# Reading side-chain replacements in a nanobody against the palB MIT domain

The target is the MIT domain of the calpain-like protease palB from Emericella nidulans.

Target sequence: MSRTSSAPSQKSLISRALKAERDVITASSQSQALDAAIDAAEHYMKALALTSSSKDRNVLDAKCKEWLTRAEKIKGSEDWRSVA

Starting nanobody, numbered sequentially like the target: EVQLVESGGGVVQPGGSLRLSCAASGFGATILFMYWYRQAAGIERELIASISSGGRTNYVDSVKGRFTISRDNSENTMYLQMNSLRAEDTGLYYCAATVRDPNGRKDFYWGQGTLVTVSS

The predicted pose of the binder on its target:
């Protein structure tokens, strides 16, 4: 079924998550890095909700956990660049 | 600023049940996702369940079918119903939330934890 989408697809959400990951690297402040890390996690969570394959769900679940952990570390560290 | 307060932890026998609550309060913030983590002694905190503002849930395999996350958006309160508890479920249970503040910025908060002990 061909998708002409006004709602994000699983592939589009993963692409947005990857962009958010890059935005963490290029962030100029702790607040900006934190915002981007949360964006990455949320896009992966939304992609996970659209995913039925057990293998793909495991990968996305791991990504969600990774980026929530990074958000936690970014928030809790004055040296946020080293944990981003 | 958002505050998260967990309650409902305690001591329970294997096979028993507990219901945890997490009340979120925050000046002007919109609560987006809410999460339950648990931490057993000597291990890093583990994300075990999540729920979106729309009520979509995700669980790790070790709790599927036994734990149910739910959310009352009118009270900004999340719950974790834990059934068929096992010794390996023992640990500190933390709630966490991602939020959007009044300026549109995202932030992440967690509570102080509530202890669950599963012991005969």
């Amino acid at each position: 079924m061909s998708r002409t989408s006004s709602a994000p697809s699983q592939k589009s959400l993963i692409s947005r998550a990857l962009k958010a990951e890059r935005d963490v690297i290029t962030a100029s402040s702790q607040s900006q890095a934190l915002d981007a890390a949360i964006d990455a996690a949320e896009h992966y969570m939304k992609a996970l909700a659209l995913t039925s394959s057990s293998k793909d769900r495991n990968v996305l679940d791991a990504k969600c956990k990774e980026w929530l952990t990074r958000a936690e570390k970014i928030k809790g560290s004055e040296d946020w660049r080293s944990v981003a | 600023e958002v505050q998260l307060v967990e309650s409902g932890g305690g001591v329970v026998q294997p096979g028993g049940s507990l219901r945890l609550s997490c009340a979120a309060s925050g000046f002007g913030a919109t609560i987006l996702f809410m999460y339950w983590y648990r931490q057993a002694a000597g291990i890093e905190r583990e994300l075990i369940a999540s729920i979106s503002s729309g009520g979509r849930t995700n669980y790790v395999d070790s709790v599927k079918g036994r734990f149910t996350i739910s959310r009352d958006n009118s009270e900004n309160t999340m719950y974790l119903q834990m059934n068929s508890l096992r010794a390996e479920d023992t640990g500190l249970y933390y709630c966490a939330a991602t939020v959007r503040d009044p300026n549109g910025r995202k932030d992440f908060y967690w509570g102080q934890g509530t202890l669950v002990t599963v012991s005969s």

All structures and binding effects described here are computed, not measured.

## R56L, T98I and N103R

What follows from R56L in CDR2 together with T98I and N103R in CDR3? The combination is predicted to be neutral, so the starting design remains the baseline, the best design so far.

Leu56 keeps arginine's contact with target Ala49 and adds Lys46. Ile98 still rests against target Ile38 but lacks the hydroxyl that hydrogen-bonded to Glu42. Position 103 makes no lasting contact either way. Opposing effects could be cancelling.

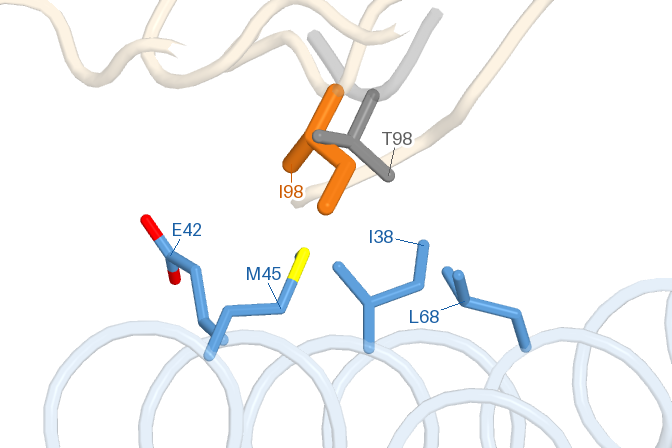
T98I near target Ile38, Glu42 and Met45, with the old side chain gray, the new one orange and target residues blue. These views use one predicted model apiece and draw its polar contacts as dashes; the text follows the consensus of the predictions, so the two can differ.

## F108S

How does the CDR3 replacement F108S fare? It scores far below the baseline.

Phe108 lies against target Ile38 and Glu72. Serine gives up that packing and makes only a backbone hydrogen bond to target Lys75. A small polar side chain probably leaves this patch poorly covered.

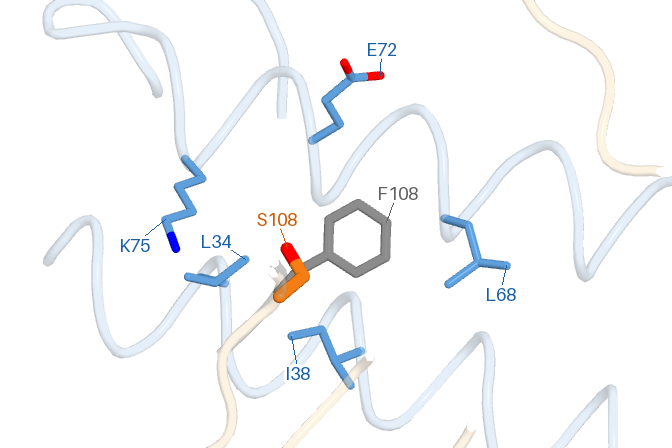
F108S among target Ile38, Leu68, Glu72 and Lys75.

## Y35V, G104F and Y109D

What if Y35V in CDR1 joins G104F and Y109D in CDR3? Predicted affinity decreases sharply.

In the baseline, Tyr35 covers target Met45 and Leu68, while Gly104 and Tyr109 only graze target Asp35 and Lys75, respectively. The mutant cannot be placed reliably on the target. Losing the Tyr35 ring is a plausible cause, though the replacements cannot be separated.

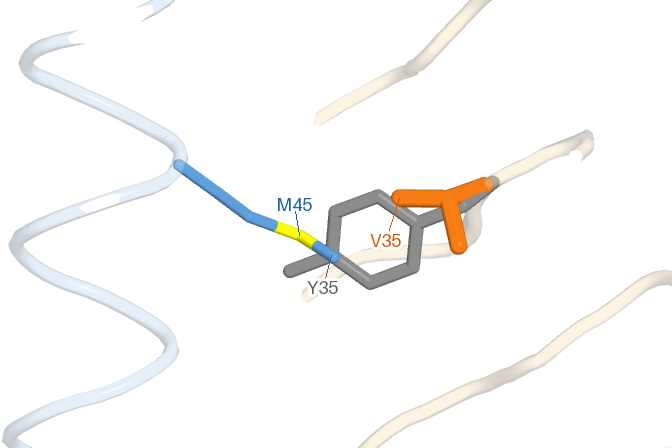
Y35V near target Met45, with the old binder laid onto the new pose.

## K106W

What does K106W do in CDR3? It is predicted to be strongly deleterious.

Lys106 stretches along target Asp35, Ile38 and Asp39, forms salt bridges with Asp39 and Glu42, and hydrogen-bonds through its backbone to Asp35. With tryptophan, no dependable binding arrangement emerges. A bulky, uncharged ring seems a poor match for this acidic surface.

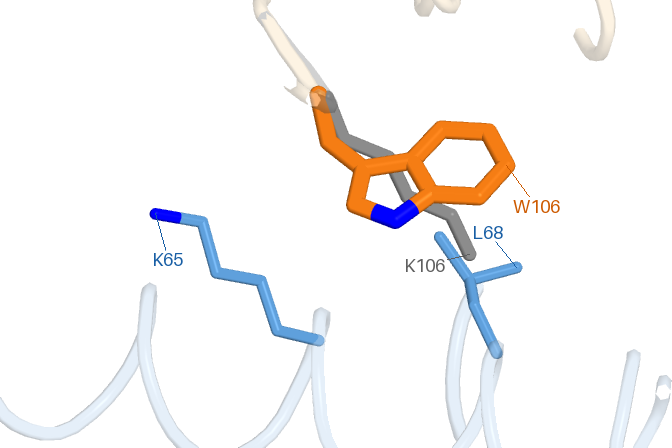
K106W with target Lys65 and Leu68, the old binder superimposed on the new pose.

## A29F, G54D and P102E

How do A29F, G54D and P102E, one in each CDR, act together? Predicted affinity increases, and this mutant becomes the baseline.

None of these positions touches the target consistently, before or after. Elsewhere, binder Leu32 settles against target Glu42, and binder Phe108 against target Leu68. An effect on loop shape is possible, but the contacts neither explain the gain clearly nor single out a replacement.

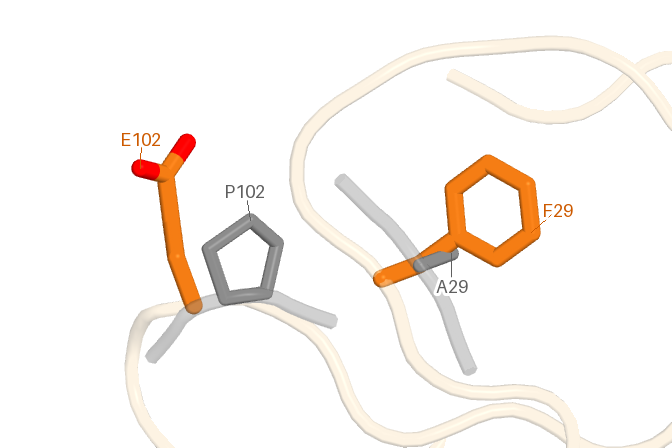
A29F and P102E, with no target residue near enough to draw.

## N58W

What comes of N58W in CDR2? The mutant scores far below the new baseline.

Asn58 hydrogen-bonds to the backbone of target Met45 and sits against Leu48 and Ala49. Tryptophan retains the packing and reaches target Arg57, but loses the hydrogen bond. The salt bridge from binder Arg45 to target Glu72 also disappears, suggesting that the large ring disturbs the wider fit.

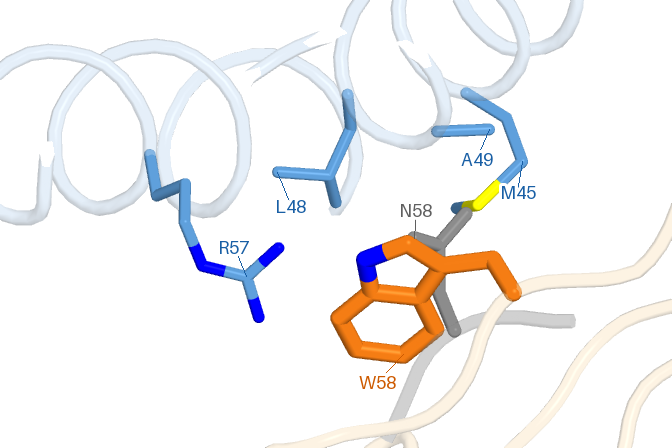
N58W beside target Met45, Leu48, Ala49 and Arg57.

## R105Y

Does R105Y in CDR3 make a difference? It is predicted to be neutral and is not carried forward.

Arginine's hydrogen bond to target Ser31 gives way to tyrosine packing against target Asp35. The exchange may be even, or neither contact may matter much.

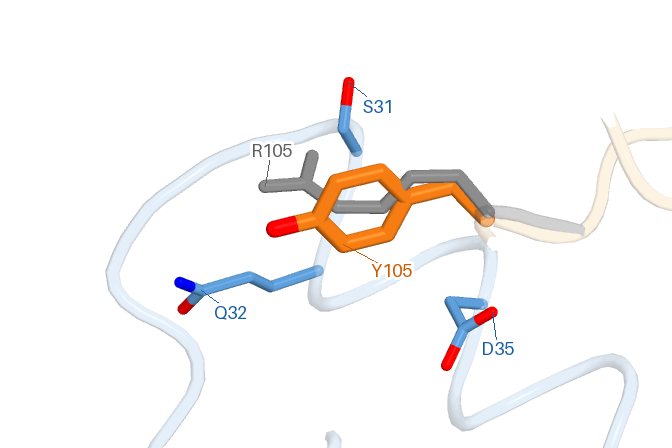
R105Y near target Ser31, Gln32 and Asp35.

## T98I

What does T98I do on its own? It is predicted to be harmful.

Threonine can both touch target Ile38 and offer a hydroxyl to Glu42. Isoleucine keeps the Ile38 contact and adds target Met45, but cannot make that hydrogen bond. Binder Tyr35 and Asn58 also lose their interactions with Met45. This partly polar site appears to prefer the smaller, hydroxyl-bearing residue.

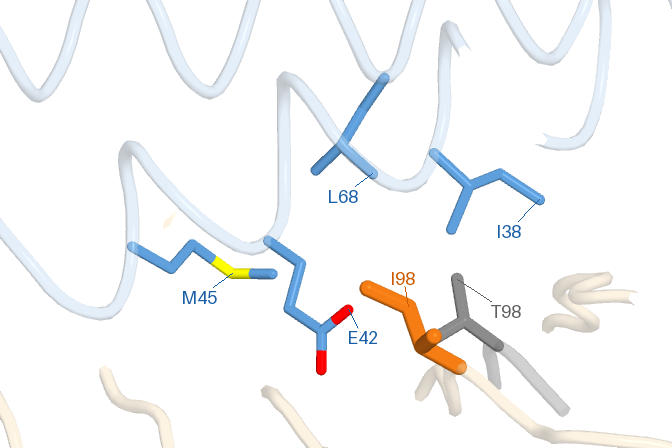
T98I among target Ile38, Glu42, Met45 and Leu68.

## F33H

What happens when F33H exchanges one ring for another in CDR1? Predicted affinity decreases.

Both rings contact target Glu42, Met45 and Lys46, so the partners alone do not explain it. The more polar histidine may suit methionine less well. Salt bridges also vanish elsewhere, from binder Arg45 to target Glu72 and from binder Lys106 to target Glu42.

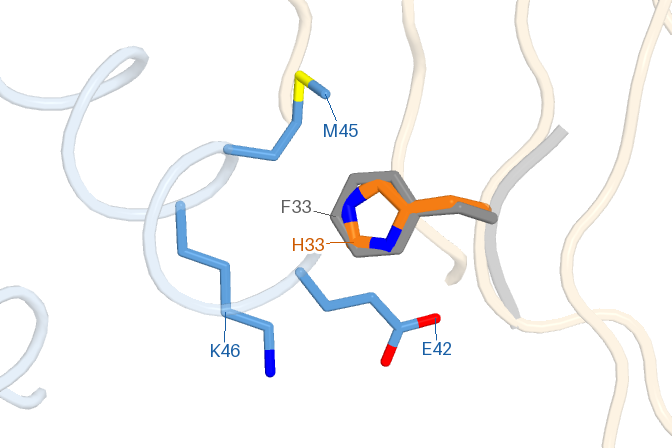
F33H against target Glu42, Met45 and Lys46.

## R56L

How does R56L fare alone? It is predicted to be beneficial and joins the baseline.

Arg56 by now only brushes target Leu50. Leucine instead lies against target Ala49, and neighbouring binder Asn58 gains a hydrogen bond to that alanine's backbone. A compact hydrophobic side chain probably suits this nonpolar spot better than a long charged one. In the first mutant, T98I may have masked the benefit.

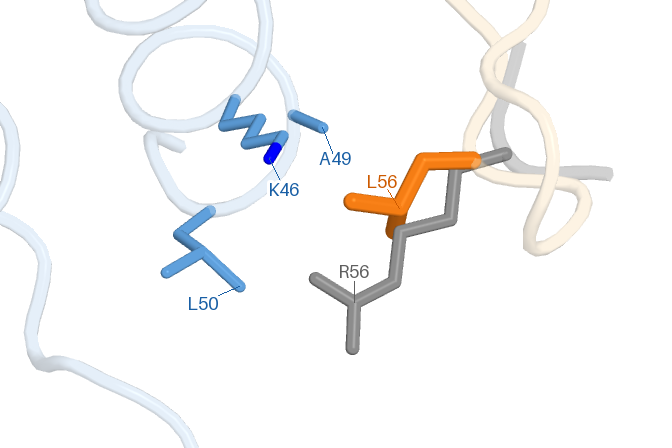
R56L beside target Lys46, Ala49 and Leu50.

## Y35I, F108S and Y109E

What results from replacing three aromatic residues through Y35I, F108S and Y109E? This mutant scores below the baseline.

Ile35 keeps target Leu68 but no longer reaches Met45. Ser108 loses phenylalanine's contact with Leu68, while retaining the backbone bond to target Lys75 and adding a hydrogen bond to Glu72. Position 109 goes from marginal contact to none that persists. Reduced hydrophobic coverage may be responsible, though each replacement's share is unknown.

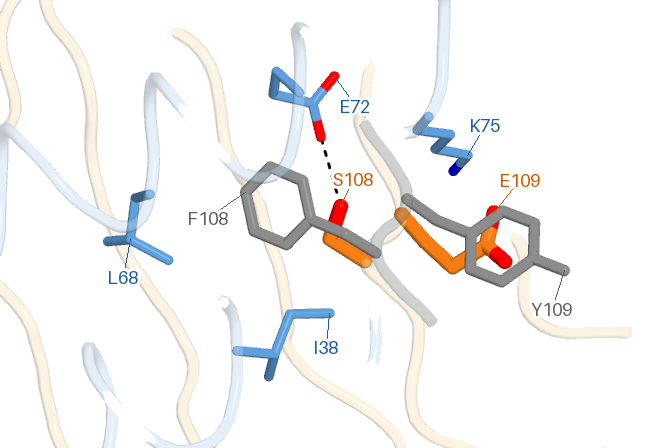
F108S and Y109E near target Ile38, Leu68, Glu72 and Lys75.

## K106M

How does K106M, similar in shape but uncharged, compare? Predicted affinity decreases.

Methionine preserves the backbone hydrogen bond to target Asp35 and the packing along Asp35 and Ile38, but not the salt bridges to Asp39 and Glu42. Lysine's charge therefore seems to matter. A new salt bridge from binder Arg105 to target Asp35 apparently cannot compensate.

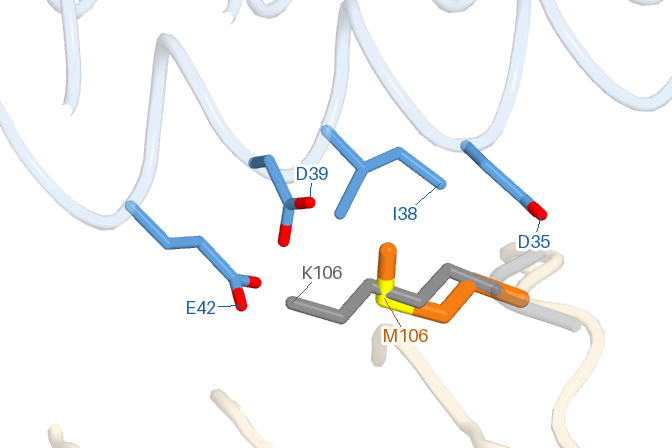
K106M beside target Asp35, Ile38, Asp39 and Glu42.

## T98I with Leu56 in place

What does T98I do now that the baseline carries Leu56? It is again predicted to be deleterious.

Ile98 contacts target Ile38 but forfeits the hydrogen bond to Glu42, and binder Tyr35 once more leaves target Met45. Seeing the same losses in another background strengthens the case for threonine.

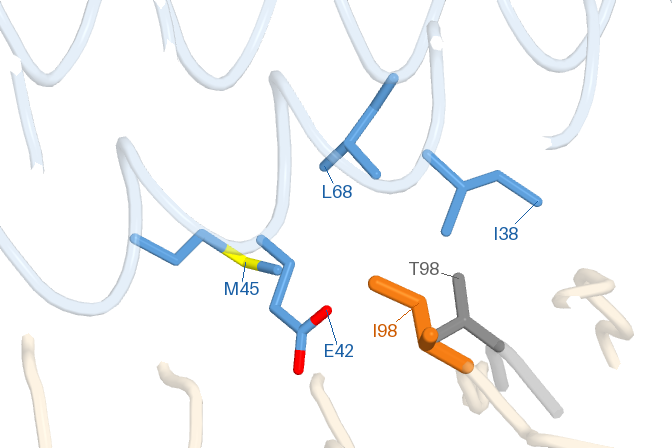
T98I with target Ile38, Glu42, Met45 and Leu68.

## K106H

Where does K106H land? It scores far below the baseline.

Histidine keeps the backbone bond and the packing on target Asp35 and Ile38, and even adds a hydrogen bond to Asp35. However, it is shorter than lysine and mostly uncharged at neutral pH. The missing salt bridges to target Asp39 and Glu42 probably outweigh the new bond.

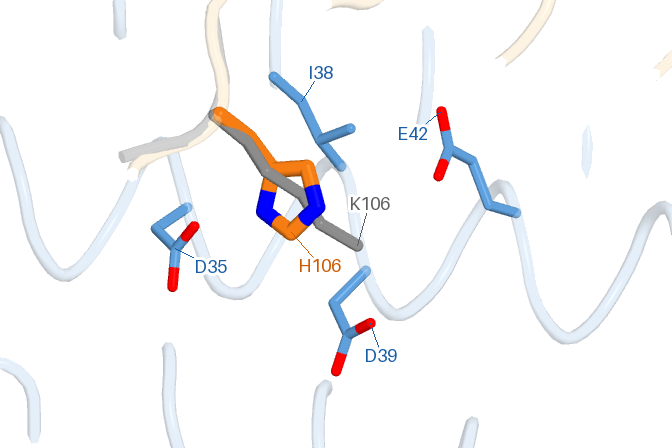
K106H near target Asp35, Ile38, Asp39 and Glu42.

## L32R, R105Y and K106N

What if L32R, R105Y and K106N move positive charge from CDR3 to CDR1? The set is predicted to be very harmful.

Where Leu32 leaned on target Glu42, Arg32 forms salt bridges with Asp35, Asp39 and Glu42. Tyr105 loses the hydrogen bond to target Ser31, and Asn106 trades lysine's salt bridges for contacts around target Ser31, Leu34 and Asp35. The whole binder shifts, separating its Arg45 from target Glu72. Charge supplied from another loop seems unable to preserve the fit, at least in this combination.

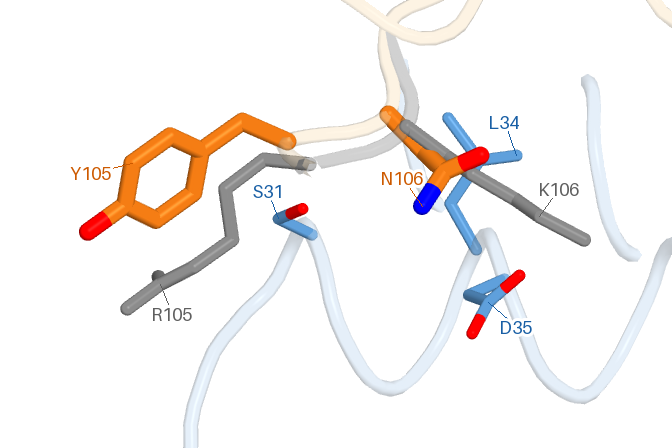
K106N and R105Y near target Ser31, Leu34 and Asp35, with the old binder overlaid on the new pose.

## R105K

What is the effect of R105K, which keeps the positive charge? Predicted affinity is essentially unchanged, and the baseline stands.

Lysine only skims target Ser31 and Asp35, without arginine's hydrogen bond to Ser31. As with tyrosine, that bond looks dispensable.

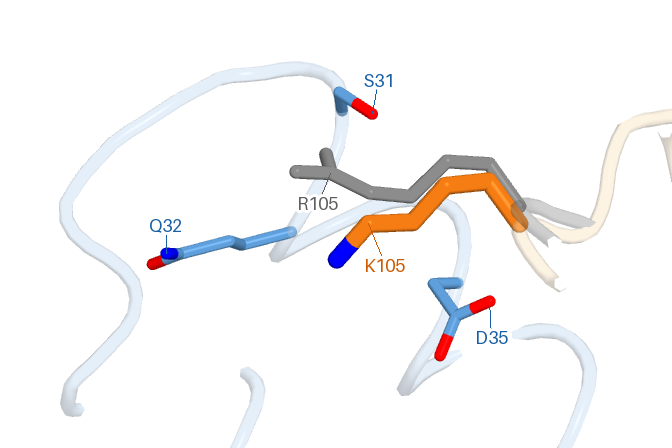
R105K beside target Ser31, Gln32 and Asp35.

## R105I

And R105I, which brings a branched hydrophobic side chain? It is predicted to be harmless but offers no gain, so Arg105 stays.

Isoleucine also loses the hydrogen bond and scarcely reaches target Ser31 and Asp35. Binder Phe108 meanwhile swaps target Leu68 for Leu34, Ile38 and Lys75. With such different residues scoring alike, side chain 105 probably contributes little.

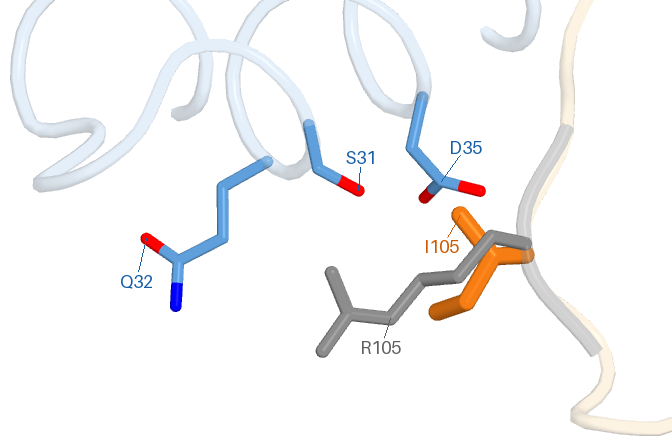
R105I near target Ser31, Gln32 and Asp35.

## F108L

What does F108L bring to CDR3? Predicted affinity increases slightly, and the replacement is kept.

Leucine retains the backbone hydrogen bond to target Lys75 and nestles against Ala71 and Glu72 instead of Leu68. Taken with the serine mutants, this suggests that the position needs hydrophobic bulk but not an aromatic ring.

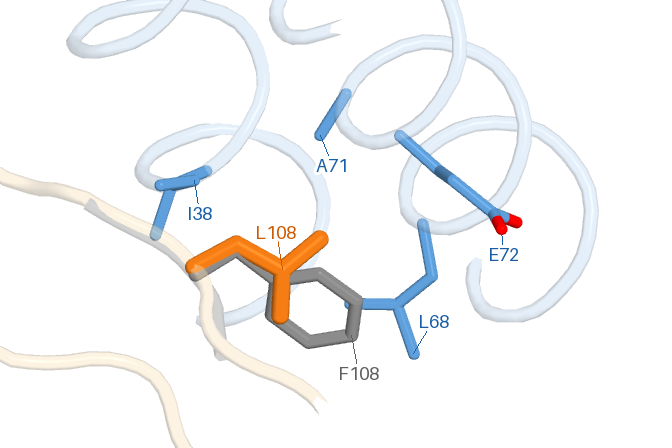
F108L among target Ile38, Leu68, Ala71 and Glu72.

## The design with A29F, G54D, R56L, P102E and F108L

The best design overall carries these five replacements. It scores far above the starting nanobody, and its interface is predicted with confidence.

Final sequence: EVQLVESGGGVVQPGGSLRLSCAASGFGFTILFMYWYRQAAGIERELIASISSDGLTNYVDSVKGRFTISRDNSENTMYLQMNSLRAEDTGLYYCAATVRDENGRKDLYWGQGTLVTVSS

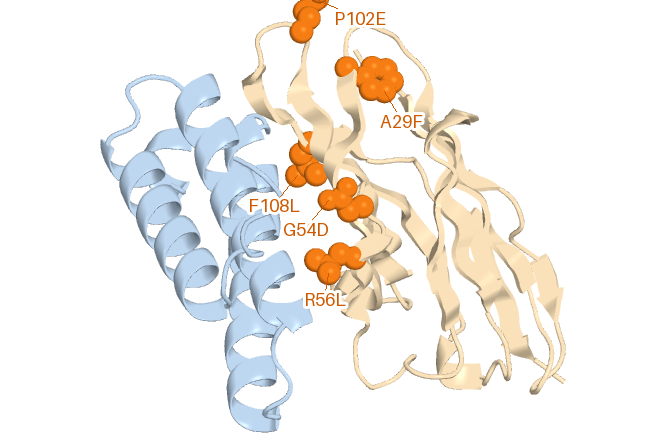
The final complex, with the target pale blue, the binder pale orange and side chains that differ from the start as orange spheres.

## What this target wants from a binder

At the target's acidic patch, the predictions favor binder Lys106, pairing with Asp39 and Glu42, and binder Thr98, offering its hydroxyl to Glu42. Around target Met45, they favor phenylalanine at binder position 33, a small hydrogen-bonding asparagine at 58 and, less certainly, tyrosine at 35, which is never replaced alone.

Leucine is preferred at binder position 56, against target Ala49, and slightly preferred at 108, against target Ala71 and Glu72. The salt bridge from framework Arg45 to target Glu72 may be worth preserving, since several lower-scoring mutants lose it. Binder position 105 tolerates varied chemistry, while Phe29, Asp54 and Glu102 are supported only as a group.

The predictions argue against removing the binder's charge at 106 or its hydroxyl at 98, and against histidine at 33, tryptophan at 58 or serine at 108.